The binder, a nanobody, covered a surface of a Peptococcus RelE/ParE family toxin (type II toxin-antitoxin system) where helical segments meet strands and loops. This surface combines hydrophobic side chains with several arginines and glutamates.

Target sequence: METVLLDDNRQLAQFLKQQRVSQEVFLQRALVRYRDVVRLHPEKIKTVPGAKHKGAMIFEFKLPFEAYRSFRVAFVRQDRQLRIIFASHEIKKKEFTKALKKTALVD

Starting binder sequence: QVQLVESGGGLVRTGGSLRLSCAASGSSVILLVVKWYRQAPGLQREWIATILTDGETKYASSVEGRFTGSRENEETVYLYLNNLEPEDTAVYYCEVWLFEDFRRYWGQGTQVTVSS

A model of the two together, with the target as the first chain:
Amino acid sequence: METVLLDDNRQLAQFLKQQRVSQEVFLQRALVRYRDVVRLHPEKIKTVPGAKHKGAMIFEFKLPFEAYRSFRVAFVRQDRQLRIIFASHEIKKKEFTKALKKTALVD
Amino acid sequence: QVQLVESGGGLVRTGGSLRLSCAASGSSVILLVVKWYRQAPGLQREWIATILTDGETKYASSVEGRFTGSRENEETVYLYLNNLEPEDTAVYYCEVWLFEDFRRYWGQGTQVTVSS
Repeated sequence: METVLLDDNRQLAQFLKQQRVSQEVFLQRALVRYRDVVRLHPEKIKTVPGAKHKGAMIFEFKLPFEAYRSFRVAFVRQDRQLRIIFASHEIKKKEFTKALKKTALVD
Repeated sequence: QVQLVESGGGLVRTGGSLRLSCAASGSSVILLVVKWYRQAPGLQREWIATILTDGETKYASSVEGRFTGSRENEETVYLYLNNLEPEDTAVYYCEVWLFEDFRRYWGQGTQVTVSS
């Protein structure tokens, strides 16, 4: 199974600070959700069409986080390492994709 | 270039056994969830088995106890068909999600024919 890491970038760090979520908690919950989705429902992982991060294909999935909030998470993958590069409280895919494409994270 | 290939079909008498396989052709390709379906002439495609990434399996009631799915490795999955009956005659398909892109692929199918 893949190792999961948070990318070291300002966008993600600022998001987690604004949501008052520690990096450790966010990563652990993202890992649990990712493993569950890959095991049972891999169709819930989607590509971000027309977008790459440093040449890598960007994937995304919805992360239920707490009873009252959910996030959408974008990641890239190399070998067996998953690197989360972006997250947003915008759970609608089209709006999430639009937000991600406005960042310097997209080539 | 990824191609999904089912194999192992053929003609067998009632009570016989076959081993079907589902694998990618020509490269090292990691398979995520694998589902087996079959389609008899004139009928809709029927789900029969699911093999999860950890090797856990689930079966339709029509085949449970007779069919066994197993994951040989990350690249190959088998479906063992035992105690075959004429009603098991169908084209058998694997539906696979690939690790590389999380997309769904189908094989071309392998014919299983069970004679009385």

Every structure, gain, loss and unchanged result described here was computed rather than measured. Residues are numbered sequentially along each chain, not by an antibody scheme. All mutations were in the binder, and each design was made from, and compared with, the best design so far.

## Design 1

The complex bearing Phe99→Leu + Phe102→Pro was predicted to be far looser than the starting complex. In CDR3, Phe99 had contacted target Glu2 and Arg77, and Phe102 target Tyr34, Ile45, Phe59, Phe75 and Arg77. The mutant could not be placed reliably, and neither mutation could be blamed alone.

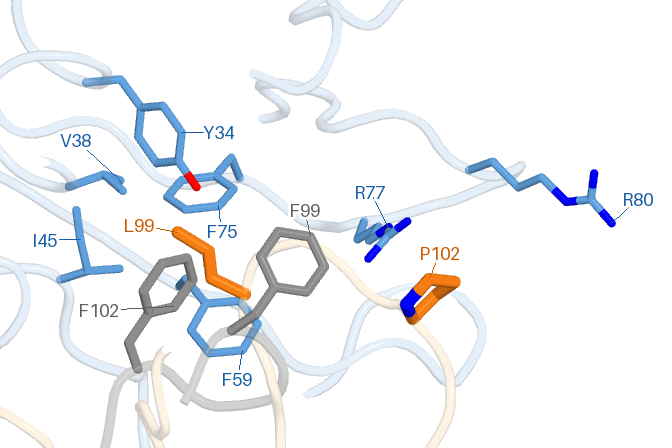
Phe99→Leu + Phe102→Pro, with old side chains gray, new ones orange, and target residues including Tyr34, Phe59 and Arg77 blue. The close-ups each come from a single predicted structure, whose polar contacts are dashed; only those that persist from model to model count as bonds in the text.

## Design 2

For the Ile30→Gln variant, predicted binding deteriorated. In CDR1, Ile30 had grazed target Arg80, whereas glutamine grazed target Glu2. Such marginal contacts did not explain the loss.

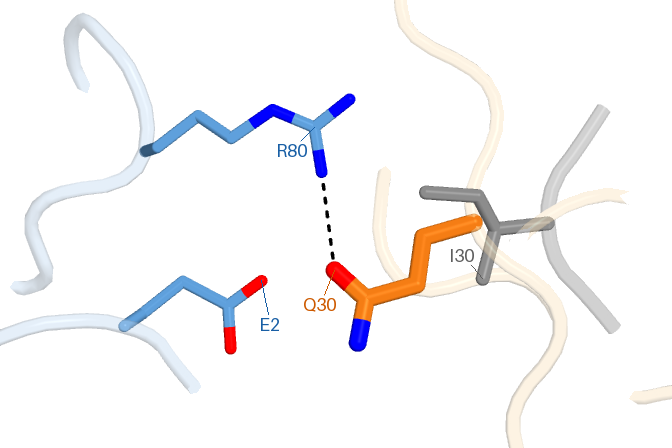
Ile30→Gln beside target Glu2 and Arg80.

## Design 3

Val33→Ile + Asp54→Tyr amounted to a predicted improvement, and both were carried forward. In CDR1, Ile33 reached target Arg39 and Leu40 in addition to Pro42. In CDR2, Tyr54 gave up aspartate's salt bridge to target Arg39, but lay against Glu2, Arg35, Val38 and Arg39 and hydrogen-bonded to Glu2. Elsewhere, binder Ile30 and Glu75 engaged target Arg80, while Phe99 gained target Leu82 but lost its Glu2 contact and backbone hydrogen bond to Arg77. Broader packing plausibly outweighed the losses.

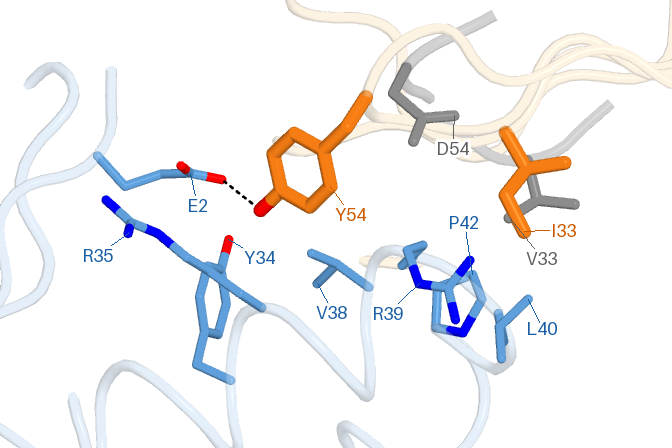
Val33→Ile + Asp54→Tyr with target Glu2, Arg35, Val38, Arg39, Leu40 and Pro42.

## Design 4

With Thr53→Gln + Arg103→Val, the modelled complex was much looser. Thr53 in CDR2 had packed against target Val38 and hydrogen-bonded to its backbone, while Arg103 in CDR3 only brushed target Thr47. No dependable binding geometry emerged. Losing threonine was the likelier cause, although this pair did not isolate it.

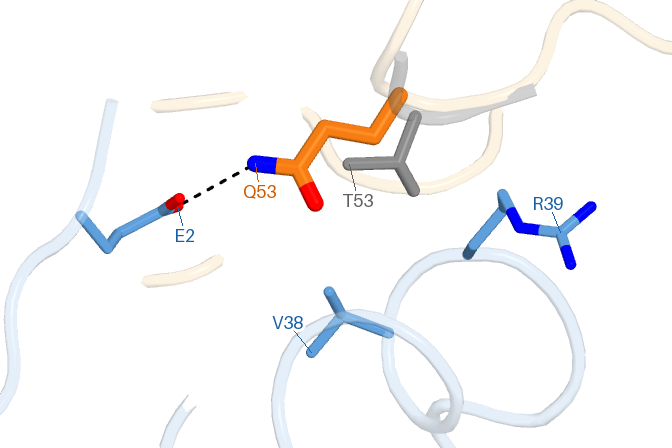
Thr53→Gln near target Glu2, Val38 and Arg39.

## Design 5

For the Ile33→Leu variant, computed binding improved, making it the best design so far. Leucine kept only the contact with target Pro42, releasing Arg39 and Leu40, while binder Leu52 gained packing against Arg39. Moving the side-chain branch may have let neighbouring residues fit better.

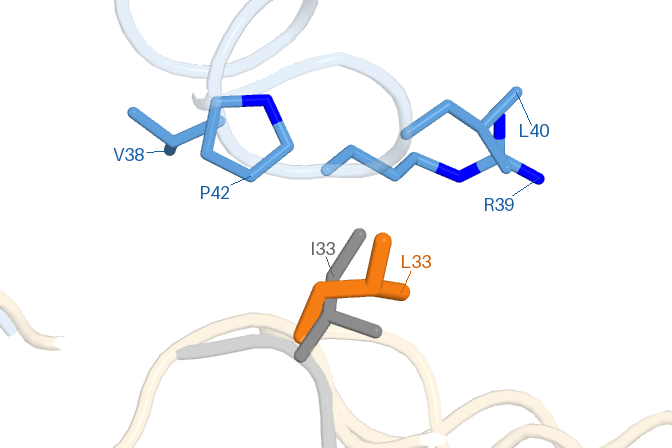
Ile33→Leu with target Arg39, Leu40 and Pro42.

## Design 6

Glu56→Tyr was a large predicted setback. The CDR2 glutamate had formed a salt bridge with target Arg39, whereas tyrosine found no lasting partner. Binder Tyr54 also lost contact with Arg39. A new hydrogen bond from framework Glu74 to the backbone of target Met1 apparently could not compensate.

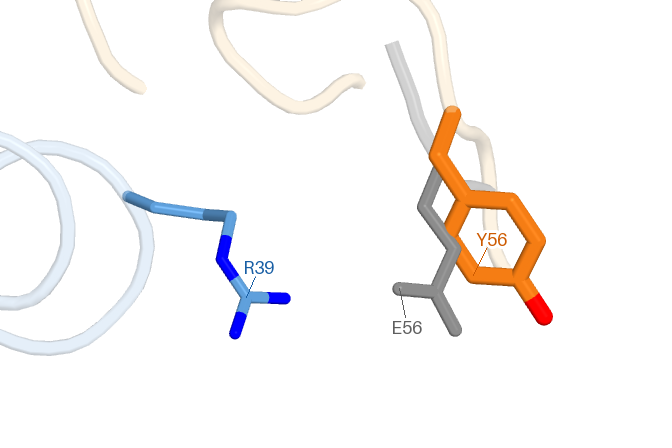
Glu56→Tyr beside target Arg39.

## Design 7

The complex bearing Phe99→Tyr + Arg103→Tyr was expected to be looser. Tyr99 hydrogen-bonded to target Glu2, Arg77 and Asp79, and Tyr103 to target Thr47. However, position 99 lost target Leu82, binder Tyr54 lost its hydrogen bond to Glu2, and binder Ile30 and Leu52 lost packing. The added polar contacts seemingly displaced more useful ones.

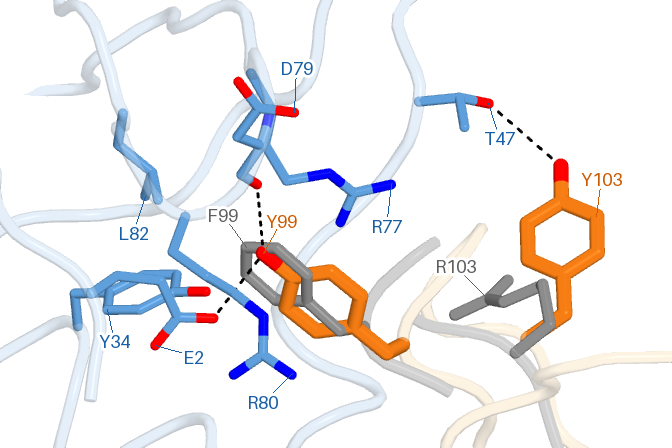
Phe99→Tyr + Arg103→Tyr with target Glu2, Thr47, Arg77, Asp79 and Leu82.

## Design 8

For the Tyr54→Asp reversion, modelled binding weakened. Aspartate restored the salt bridge to target Arg39 but surrendered the contacts with Glu2, Arg35 and Val38. This isolated the value of tyrosine, suggesting that its broad ring and hydroxyl suited this site better than a charge.

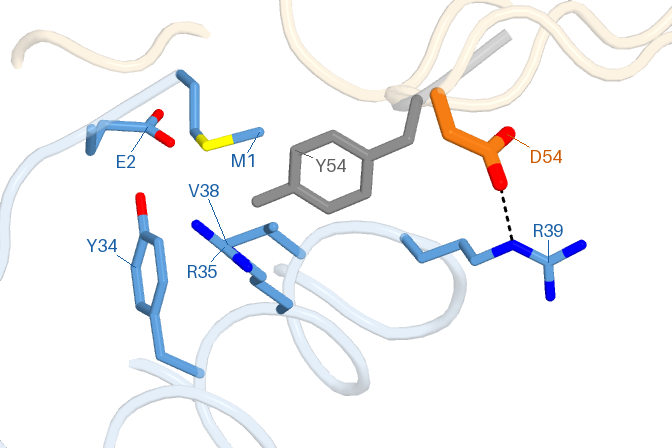
Tyr54→Asp with target Glu2, Arg35, Val38 and Arg39.

## Design 9

Leu52→Asp + Phe99→Trp was computed to be neutral and was not kept. Asp52 in CDR2 lost target Leu40 and formed a salt bridge with Arg39, while binder Glu56 lost its own, so one ion pair apparently replaced another. Trp99 retained target Arg77 and Arg80 but not Glu2 or Leu82.

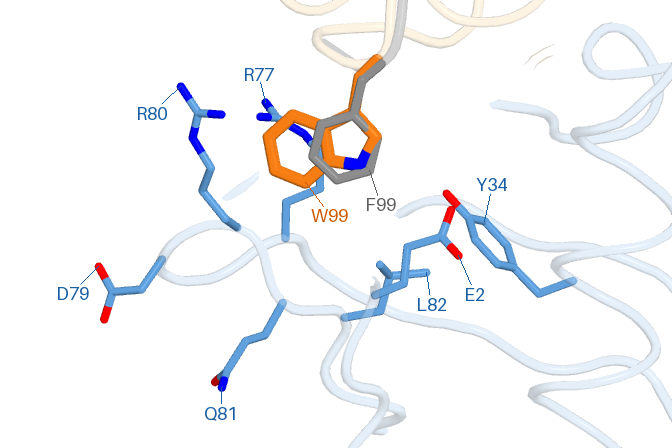
Phe99→Trp with target Glu2, Arg77, Arg80 and Leu82.

## Design 10

With Phe102→Leu, the complex was predicted to be far looser. Phenylalanine had nestled among target Tyr34, Val38, Ile45, Phe59 and Phe75, and the leucine variant had no reliable placement. Hydrophobicity alone thus seemed insufficient, and this pocket probably required a large, flat ring.

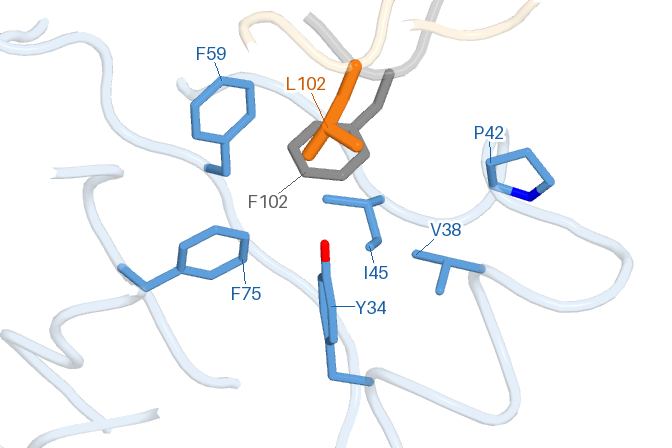
Phe102→Leu among target Tyr34, Val38, Ile45, Phe59 and Phe75.

## Design 11

For the Phe99→Met variant, predicted binding declined. Methionine kept target Glu2 and Arg77 but lost Arg80 and Leu82. Packing by binder Ile30 and Thr53 and the Tyr54 hydrogen bond also disappeared, suggesting that the rigid ring had supported contacts beyond its own.

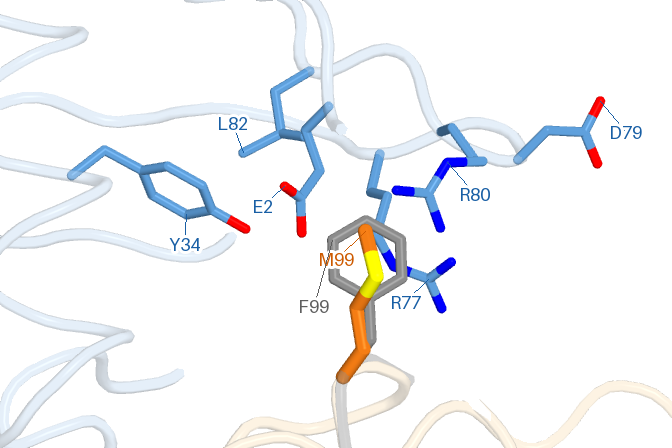
Phe99→Met near target Glu2, Arg77, Arg80 and Leu82.

## Design 12

Tyr54→Asp + Phe102→Arg was a major computed setback, leaving no trustworthy model of the complex. The reversion had already been unfavourable alone. Placing a charge where phenylalanine had met the target's hydrophobic pocket probably added to the damage.

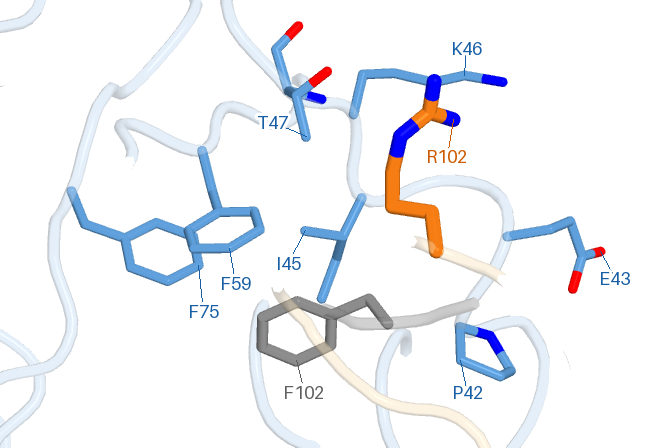
Phe102→Arg with target Glu43, Ile45, Phe59 and Phe75.

## Design 13

The complex bearing Thr53→Val was modelled as much looser. Valine, nearly identical in shape, packed against target Val38 and Arg39 but lacked the hydroxyl that had bonded to the Val38 backbone. With no other contact lost, that hydrogen bond appeared important.

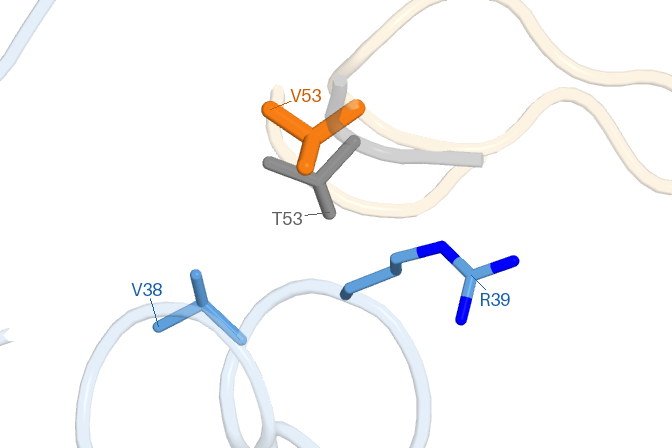
Thr53→Val beside target Val38 and Arg39.

## Design 14

For the Ile30→Thr + Leu33→Arg variant, expected binding deteriorated sharply. Thr30 traded packing for a hydrogen bond to target Arg80. Arg33 kept target Pro42, bonded to the Leu40 backbone and formed a salt bridge with Glu43, but binder Phe102 lost target Val38. The new polar interactions may not have repaid the cost of shedding water.

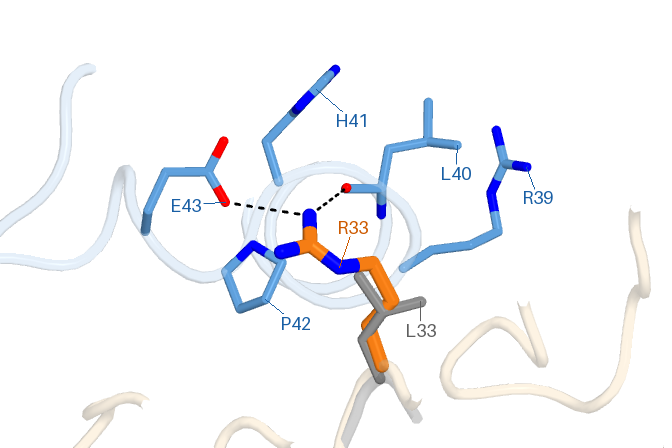
Leu33→Arg with target Leu40, Pro42 and Glu43.

## Design 15

Phe99→Ile was a predicted setback. Like methionine, isoleucine held target Glu2 and Arg77 but missed Arg80 and Leu82. Binder Ile30 lost its packing, and Tyr54 and Glu100 their hydrogen bonds, although Phe102 gained target Arg77. An aromatic ring again seemed the better fit.

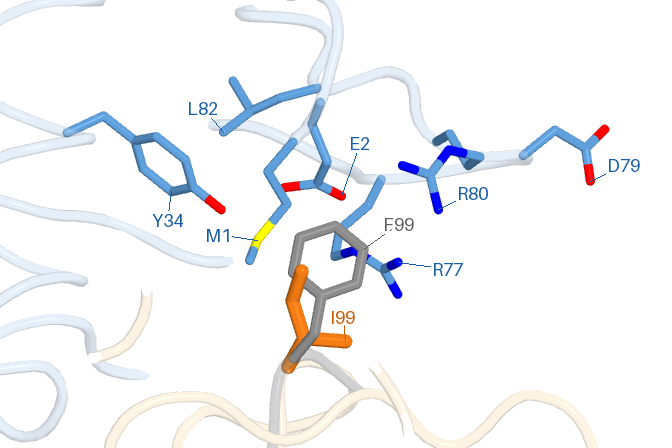
Phe99→Ile with target Glu2, Arg77, Arg80 and Leu82.

## Design 16

With Leu52→Ile + Phe102→His, the computed complex was far looser and its geometry uncertain. Leu52 had rested against target Arg39 and Leu40. Histidine, smaller and more polar than phenylalanine, probably suited the hydrophobic pocket poorly, though Ile52 may have contributed.

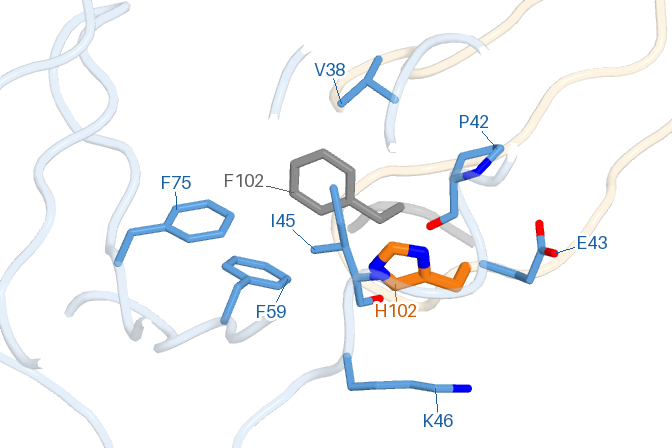
Phe102→His among target Val38, Ile45, Phe59 and Phe75.

## Design 17

For the Thr53→Leu variant, predicted binding fell steeply. Leucine only skimmed target Val38 and lost the hydrogen bond to its backbone. Neighbouring Tyr54 lost its bond to target Glu2 and its packing against Arg35 and Val38, suggesting that the extra bulk also disturbed CDR2.

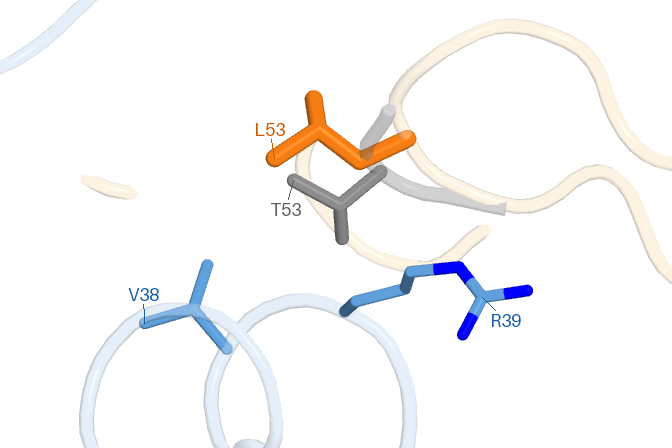
Thr53→Leu beside target Val38 and Arg39.

## Design 18

Leu33→Ile + Tyr54→Trp was a large modelled setback. Ile33 regained target Arg39 and Leu40, an arrangement already less favoured than that of leucine. Trp54 kept target Arg35 and Arg39 but lost Val38 and Glu2, including the hydrogen bond, so the larger ring probably fitted less well.

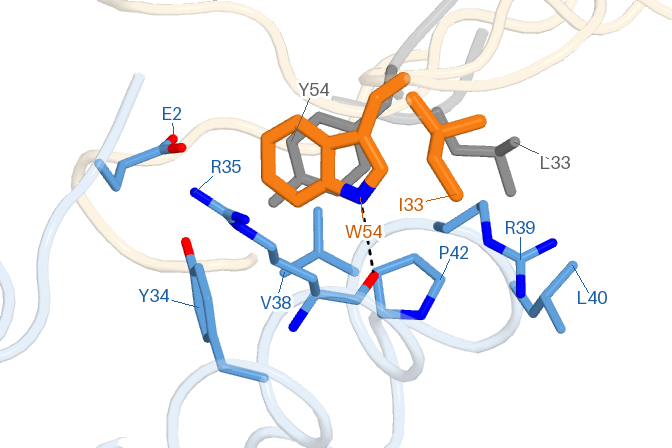
Leu33→Ile + Tyr54→Trp with target Glu2, Arg35, Val38, Arg39 and Pro42.

## Overall result

Design 5 was predicted to be the best overall, differing from the start by Val33→Leu + Asp54→Tyr, and its interface was modelled with confidence.

Final binder sequence: QVQLVESGGGLVRTGGSLRLSCAASGSSVILLLVKWYRQAPGLQREWIATILTYGETKYASSVEGRFTGSRENEETVYLYLNNLEPEDTAVYYCEVWLFEDFRRYWGQGTQVTVSS

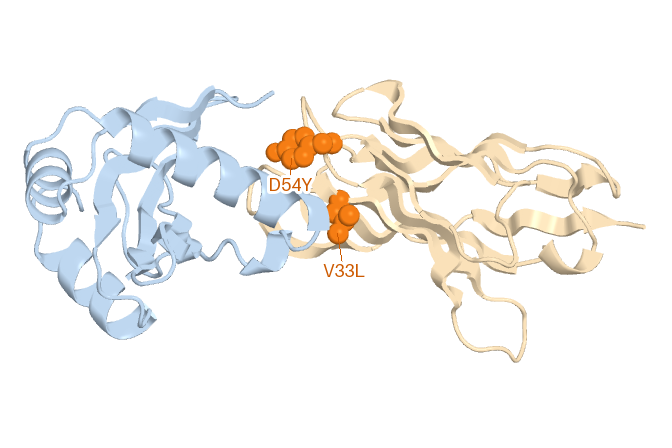
The final complex, with the target pale blue, the binder pale orange, and binder Leu33 and Tyr54 side chains as orange spheres.

The predictions favoured two phenylalanines in CDR3: Phe102 in the target's hydrophobic pocket and Phe99 against target Glu2, Arg77, Arg80 and Leu82. In CDR2, they favoured a small hydroxyl-bearing Thr53 for the backbone of target Val38, Tyr54 spanning the helix and target Glu2, and an acidic partner for target Arg39, supplied by Glu56. In CDR1, they preferred aliphatic Ile30 and Leu33, beside target Arg80 and Pro42 respectively.

The predictions argued against replacing binder Phe102 or Thr53, removing the ring at position 99, or leaving target Arg39 without a salt bridge. Extra hydrogen bonds and ion pairs brought no predicted gain when they came at the expense of existing packing.